# Tuning a minibinder against cytochrome b-c1 complex subunit 7

The target is subunit 7 of the cytochrome b-c1 complex from a scale insect (Coccoidea), and the starting design is a 70-residue minibinder.

Target sequence: MKAVGFYYFKPNPVAKPLPPDTTLFGYFRQTMFKWAGYNKYGLYHDDILYWYPDVAEAVRRLPTELHDQRTFRLVRAIQLDLMRSELPREQWVTFEEDITVGRYLTPYLEEVRKEVKEKDQWIAEH

Starting design: SEKERLKRRLKRELVRAFFGIEEGMYEPGESEEEGEEREEAIVEALVERYEPALEPFAEILANRILAQNQ

Computed backbone of the complex, before any changes:
Amino acid sequence: MKAVGFYYFKPNPVAKPLPPDTTLFGYFRQTMFKWAGYNKYGLYHDDILYWYPDVAEAVRRLPTELHDQRTFRLVRAIQLDLMRSELPREQWVTFEEDITVGRYLTPYLEEVRKEVKEKDQWIAEH
Amino acid sequence: SEKERLKRRLKRELVRAFFGIEEGMYEPGESEEEGEEREEAIVEALVERYEPALEPFAEILANRILAQNQ
Repeated sequence: MKAVGFYYFKPNPVAKPLPPDTTLFGYFRQTMFKWAGYNKYGLYHDDILYWYPDVAEAVRRLPTELHDQRTFRLVRAIQLDLMRSELPREQWVTFEEDITVGRYLTPYLEEVRKEVKEKDQWIAEH
Repeated sequence: SEKERLKRRLKRELVRAFFGIEEGMYEPGESEEEGEEREEAIVEALVERYEPALEPFAEILANRILAQNQ
């Protein structure tokens, strides 16, 4: 079952929210997915996030199984990149997979960002 | 023009939303100015890279925003 809409509507805490429109936002995400091309190396969206401190902390919090799976995907992608090759097309990550399983880091990242926001509010109040 | 400035801003916001790029999350040891310059460079590179994919959505969003303000 895909988490359609729930992840499409949830803006990054710092990024300015876009107007809600599930159909338009869905096509935007699908278009970017096609252009980004990380799926051809077997990577998920949450594998390719920029390595900010909040992303690093979220990765540190991952359960061992998810962390090991992430490491496998990254190592495989590096090997494919070095060989200038892609996975066979049958093994490419699909868009449906990317917006569900591929968002495995998002819950942890949201918690880290919530903690940062609470700390910032505490500092500003005191 | 007003519309073109708005579309450029929207493209930056679309890129930030898709790639999860937060404002103010700098590398350890960076000054605020250094972090802003690096962040801007990353965002601008992504906007340039994905311009054909961003343009139609920025156009639609800009038209909607301008219609609401008129």

The binder's two helices lie against a largely hydrophobic stretch of the target, running from Leu24 through Phe28 and Met32 to Trp35. The loop between them reaches the target's Tyr52 and Arg113.

All structures and changes in binding here come from computation rather than measurement. Each mutant is compared with the baseline, the best design so far.

## L14E, R16S and E27D

The binder's Leu14, in the first helix, packs on the target's Phe28. Its Arg16 has no steady contact, and Glu27 in the loop grazes the target's Trp51. Here is the call for this trio: predicted binding is far down. No reliable pose emerges. A charge beside Phe28 is a plausible culprit, though the mutations aren't tested separately.

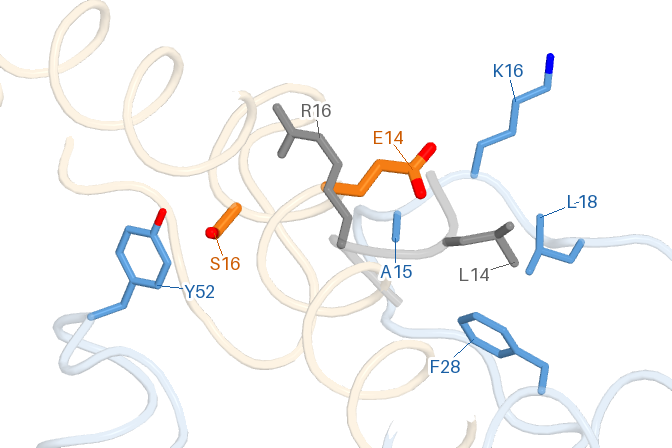
L14E and R16S laid onto the baseline pose near target Leu18 and Phe28, with old side chains gray, new ones orange and target residues blue. Throughout, dashed lines are the polar contacts of just the one model drawn; the description keeps to bonds found in a majority of the models.

## R16T

This mutant changes only the binder's Arg16, which has no lasting partner on the target. Predicted engagement stays about the same. The pose shifts, but threonine finds no partner either, which may explain the indifference. The baseline stands.

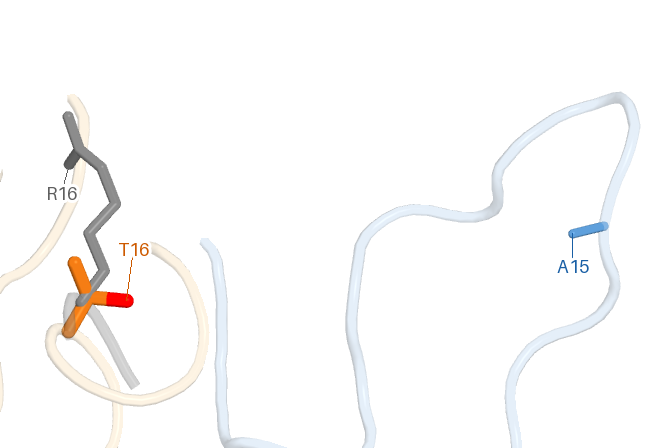
R16T near target Ala15.

## E13S

The binder's Glu13, also in the first helix, likewise lacks a steady contact. With E13S, the binder is expected to bind about equally well. The pose moves, and serine also stays clear of the target, so the charge seems dispensable. The mutation isn't kept.

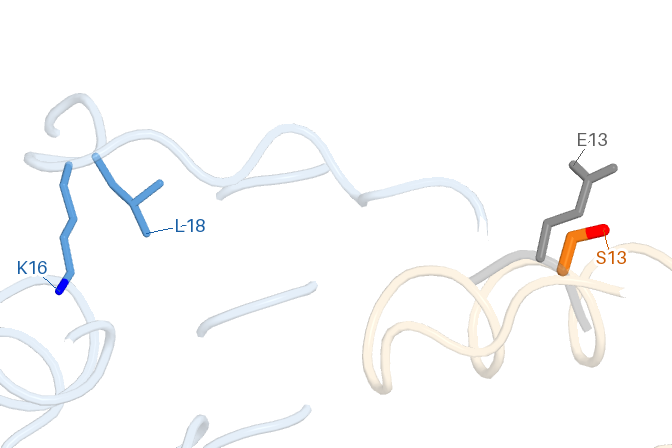
E13S near target Lys16 and Leu18.

## L14I

The binder's Leu14, resting on target Phe28, becomes its isomer isoleucine. The computed call: binding is sharply down, and no dependable pose remains. Isoleucine is just as greasy but branches nearer the backbone, so shape probably matters here.

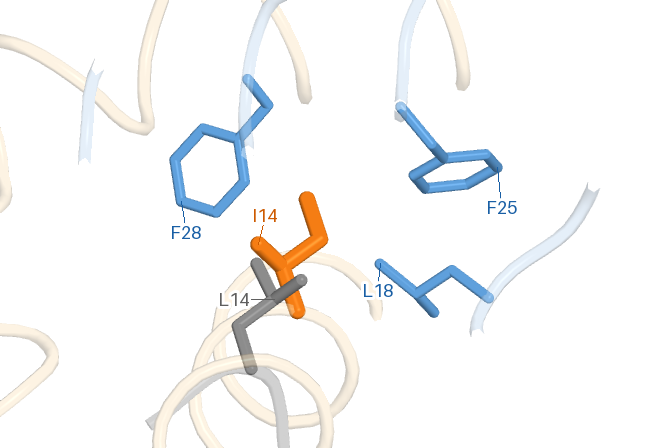
L14I beside target Leu18, Phe25 and Phe28.

## A53P

The binder's Ala53, in the second helix, touches the target's Trp35. Modelled engagement intensifies greatly with proline. The new ring packs on both Trp35 and Met32 of the target. As the pose shifts, binder Phe18 gains target Arg29, and binder Leu61 gains target Phe25.

Proline often disrupts helices, but here it may add nonpolar surface while fixing the backbone in a useful shape. A53P joins the baseline.

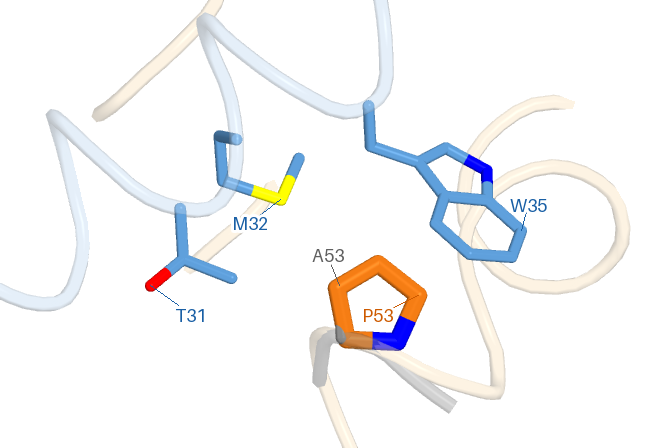
A53P beside target Thr31, Met32 and Trp35.

## F19Y, R49W and L61I

The binder's Phe19 packs on target Met32 and Ile48, its Arg49 brushes target Trp35 and Ala36, and its Leu61 rests on target Phe25. With all three mutations, the binder is predicted to bind far worse.

In the shifted pose, Tyr19 has no steady contact, while Trp49 and Ile61 only skim the target's Trp35 and Leu24, respectively. Binder Phe18 loses target Arg29. A new hydrogen bond from binder Glu27 to target Tyr50 apparently can't offset the lost packing.

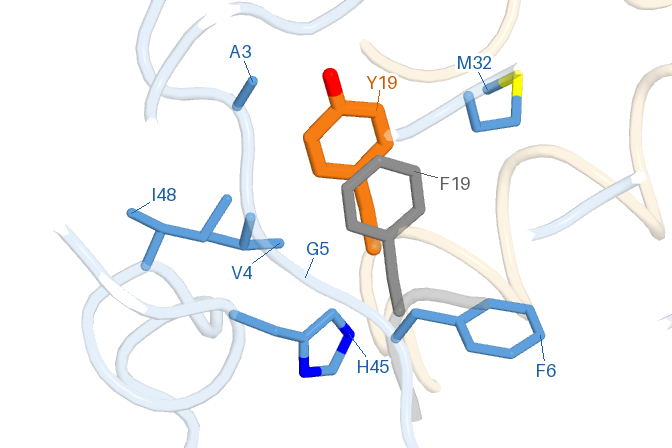
F19Y near target Met32, His45 and Ile48.

## F57Y

The binder's Phe57, in the second helix, nestles among target Leu24, Tyr27, Phe28 and Thr31. The call for F57Y is that predicted binding goes down. The pose shifts, yet tyrosine keeps those neighbors and adds hydrogen bonds to the target's Thr31 and Tyr27 backbone. The contacts don't explain the decline, and the baseline keeps phenylalanine.

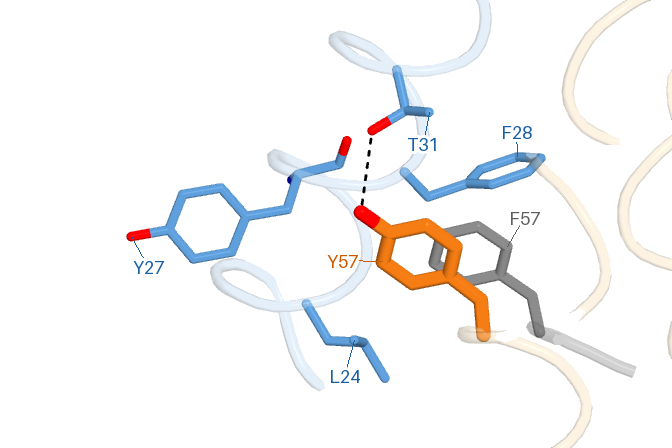
F57Y among target Leu24, Tyr27, Phe28 and Thr31.

## L54K

The binder's Leu54 sits against the target's Phe28. With lysine there, computed engagement wanes drastically, and the model can't settle on a pose. Burying a charge in this oily patch is probably too costly.

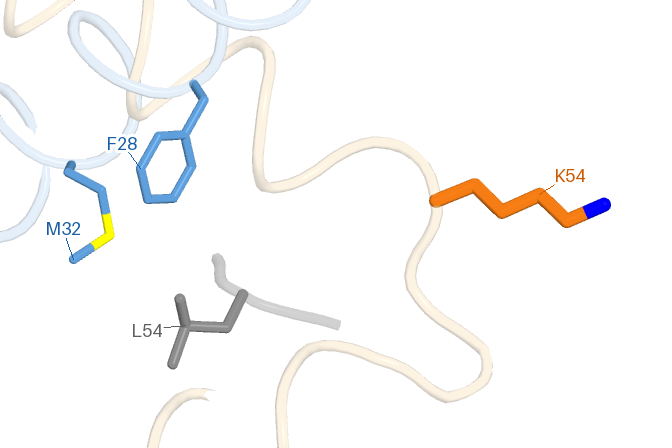
L54K laid onto the baseline pose by target Phe28 and Met32.

## L14M

The binder's Leu14 now touches target Phe9 as well as Phe28. If it becomes methionine, the binder is expected to bind much worse. Met14 retains only Phe28, the pose shifts, and binder Leu61 loses target Phe25. A flexible, unbranched chain may fill this space less snugly.

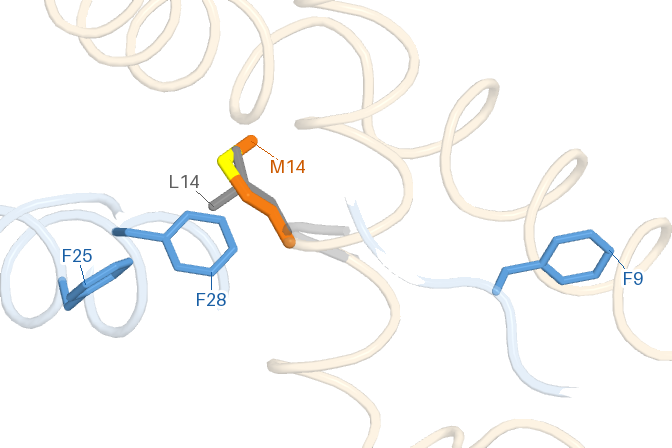
L14M near target Phe9, Phe25 and Phe28.

## Y50M

The binder's Tyr50, in the second helix, covers target Met32, Trp35 and Ala36. Here is the modelled call for Y50M: binding is far down.

Methionine reaches the same residues, but perhaps without the broad fit of a flat ring. Elsewhere, binder Phe18 trades target Arg29 for Tyr38, and binder Arg38 gains a hydrogen bond to target Tyr50. Binder Gly20 loses its backbone hydrogen bond to target Arg113.

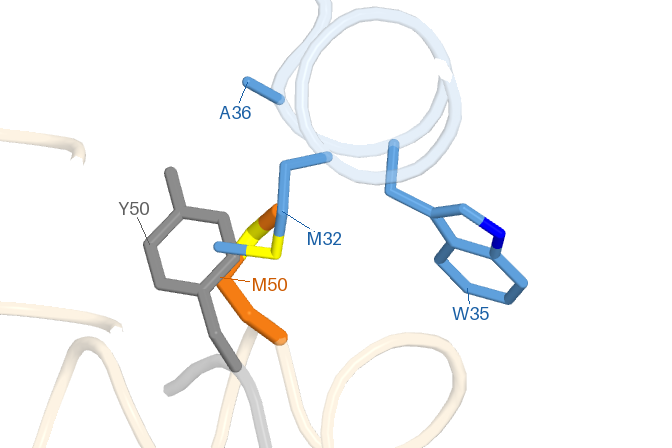
Y50M against target Met32, Trp35 and Ala36.

## A17V, P52R and F57Y

The binder's Ala17 touches target Phe9, its Pro52 touches target Trp35, and its Phe57 lies among target Leu24, Tyr27, Phe28 and Thr31. Predicted engagement by this mutant strengthens.

Val17 packs on target Leu18 and Phe25, Arg52 stays on Trp35, and Tyr57 forms the same hydrogen bonds as before. In the shifted pose, binder Leu14 gains target Leu18, while binder Leu61 loses Phe25. Since F57Y alone fared worse, the benefit may come from its companions or from the combination. All three enter the baseline.

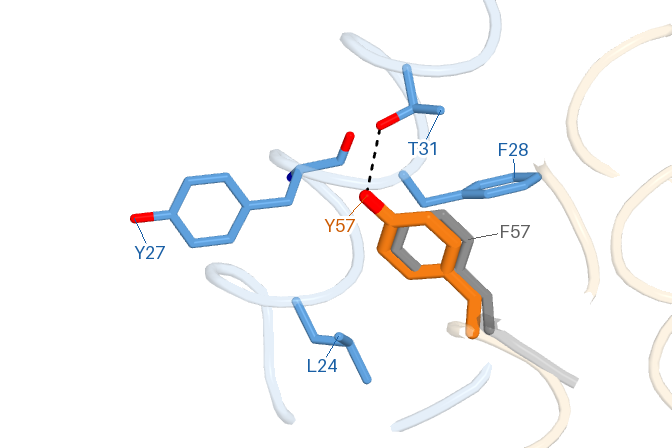
F57Y, in the triple mutant, among target Leu24, Tyr27, Phe28 and Thr31.

## L14F, E23D and Y50I

The binder's Leu14 packs on target Leu18 and Phe28, its loop residue Glu23 forms a salt bridge with target Lys10, and its Tyr50 covers target Met32, Trp35 and Ala36. With these mutations, the binder should bind far worse, according to the prediction. No credible pose appears. Positions 14 and 50 have each proved sensitive alone, so either could be responsible, as could the shorter acid.

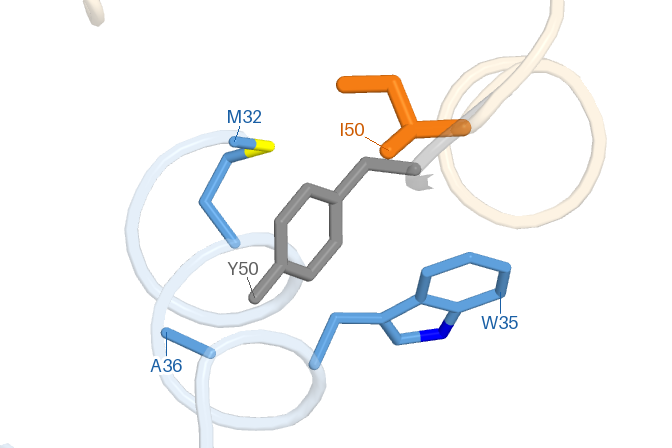
Y50I beside target Met32, Trp35 and Ala36.

## G20D

The binder's Gly20, at the start of the loop, hydrogen-bonds through its backbone to target Arg113. The call for G20D: predicted binding is up.

Aspartate keeps that bond and adds a salt bridge to the same arginine, while binder Glu22 gives up its own. Binder Ile42 gains target Tyr52, and binder Leu54 gains target Met32. Holding Arg113 by both backbone and side chain may anchor the loop better. G20D is carried forward.

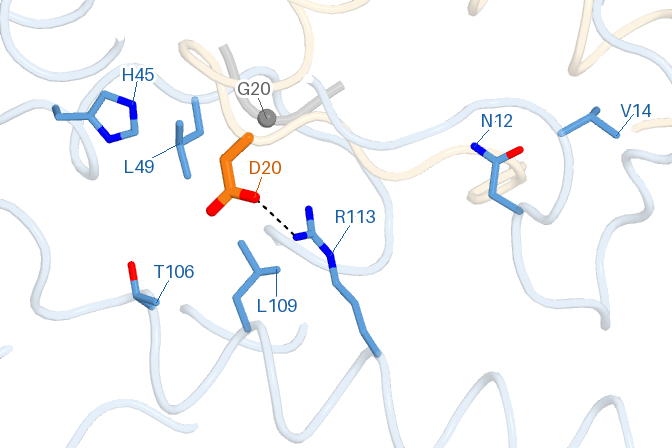
G20D near target His45, Leu109 and Arg113.

## L14I on the updated baseline

Isoleucine again replaces the binder's Leu14, which now lies against target Leu18 and Phe28. Computed engagement falls steeply, and no trustworthy pose is found. The intervening mutations don't seem to have made room for a different shape.

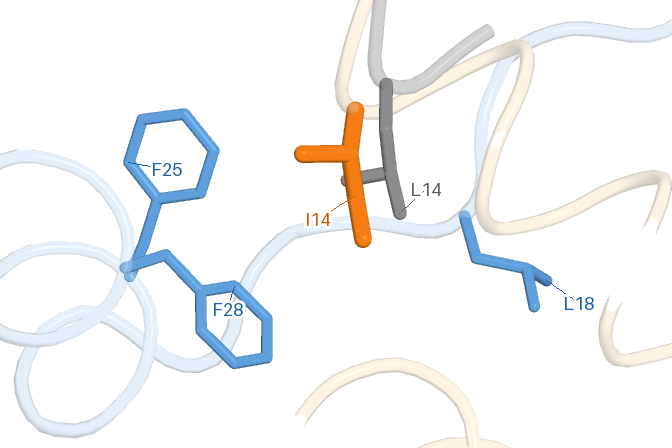
L14I near target Leu18, Phe25 and Phe28.

## Y26W, L61I and R64E

The binder's Tyr26, in the loop, grazes target Pro53. Its Leu61 packs on target Pro19 and Leu24, and its Arg64 pairs with target Asp21. If all three change, the binder is predicted to bind much worse, with no convincing pose. Glutamate could repel Asp21, but the other mutations may share the blame.

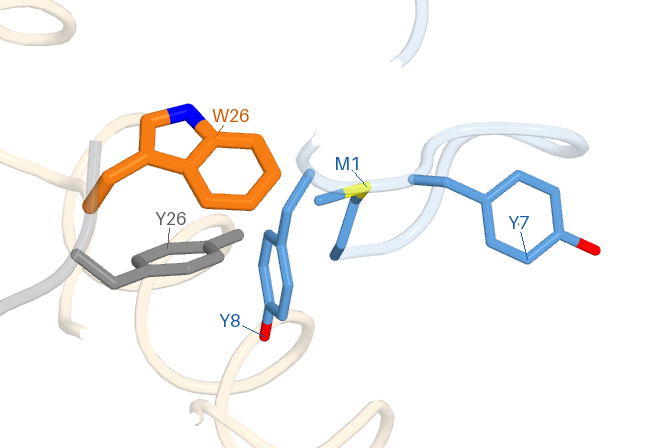
Y26W laid onto the baseline pose near target Met1, Tyr7 and Tyr8.

## F19H

The binder's Phe19, at the end of the first helix, rests on target Ile48. Here the computed call is that binding is far down. No reliable pose forms. Like the earlier tyrosine, histidine brings polarity to a site that seems to prefer a plain hydrocarbon ring.

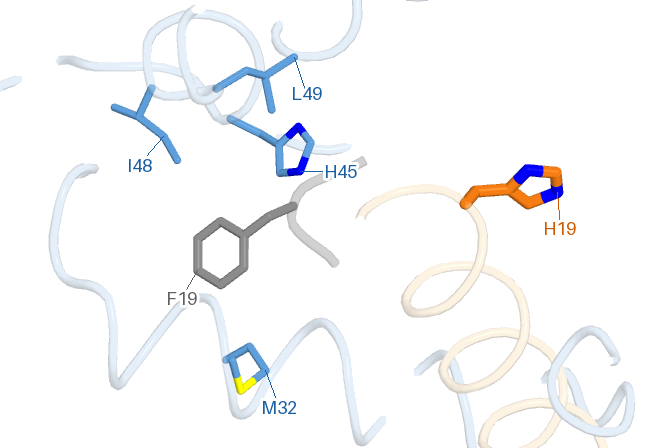
F19H laid onto the baseline pose near target Met32, His45 and Ile48.

## L14F, E22L and E27I

The binder's Leu14 contacts target Leu18 and Phe28. In its loop, Glu22 leans on target Arg113, and Glu27 brushes target Trp51 and Pro53. Modelled engagement by this mutant wanes.

Phe14 packs on target Phe25 and Phe28, Leu22 stays on Arg113, and Ile27 skims target Tyr50. Binder Pro28 gains target Pro53, but binder Ile21 and Ile42 lose target Tyr52, and binder Met25 loses target Val116. That looser grip may explain the decline, though no single mutation can be blamed.

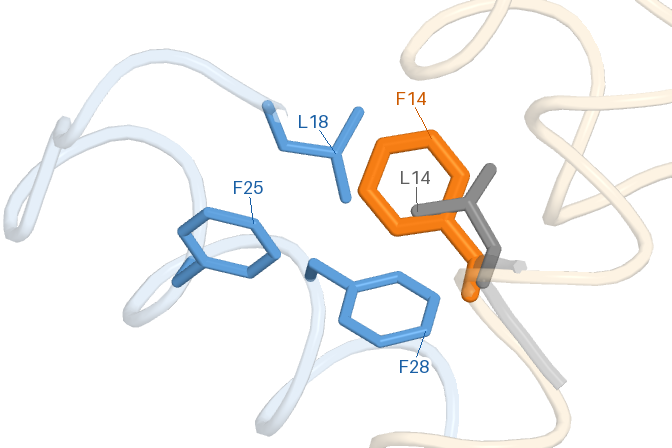
L14F beside target Leu18, Phe25 and Phe28.

## L14H, F18W and Y57L

The binder's Leu14 touches target Leu18 and Phe28. Its Phe18 packs on target Phe28, Arg29, Met32 and His45, and hydrogen-bonds to His45 through its backbone. Its Tyr57 fills the site by target Tyr27 and Thr31. With these mutations, the binder is expected to bind far worse, and no dependable pose results. Each alters a neighbor of target Phe28, so the damage may be shared.

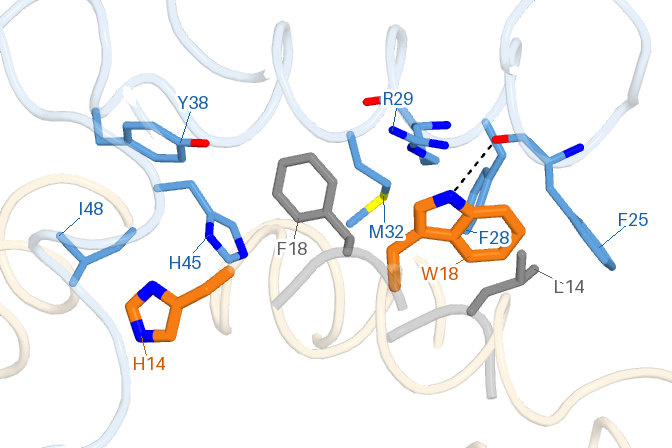
F18W and L14H near target Phe28, Arg29, Met32 and His45.

## The final design

The best design carries A17V, G20D, P52R, A53P and F57Y. Its predicted binding is far better than the start's, and its interface is modelled with confidence.

Final design: SEKERLKRRLKRELVRVFFDIEEGMYEPGESEEEGEEREEAIVEALVERYERPLEPYAEILANRILAQNQ

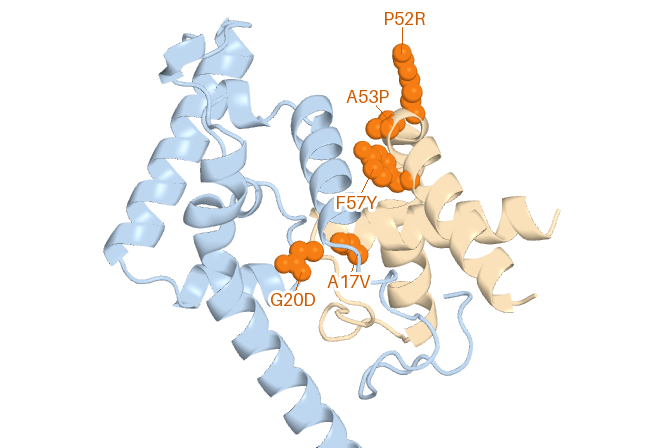
The final complex, with the target pale blue, the binder pale orange and side chains that differ from the start as orange spheres.

## What this target wants

The predictions favor closely fitted nonpolar side chains around the target's Phe28, Met32 and Trp35. On the binder, that means leucine at 14 and 54, an aromatic tyrosine at 50 and proline at 53. They also favor phenylalanine at 19, against target Ile48. Binder Phe18 and an aromatic ring at 57 complete this core, although Phe18 is never varied alone, and Tyr57 comes out ahead only alongside Val17 and Arg52.

At the edges, the predictions favor aspartate at binder position 20, facing target Arg113. The final model also retains the salt bridge from binder Arg64 to target Asp21. Binder positions 13 and 16 accept the small polar residues tried.

The computed results argue against charge at 54, polar rings at 19, non-aromatic replacements at 50 and every substitute tried for Leu14, even its isomer.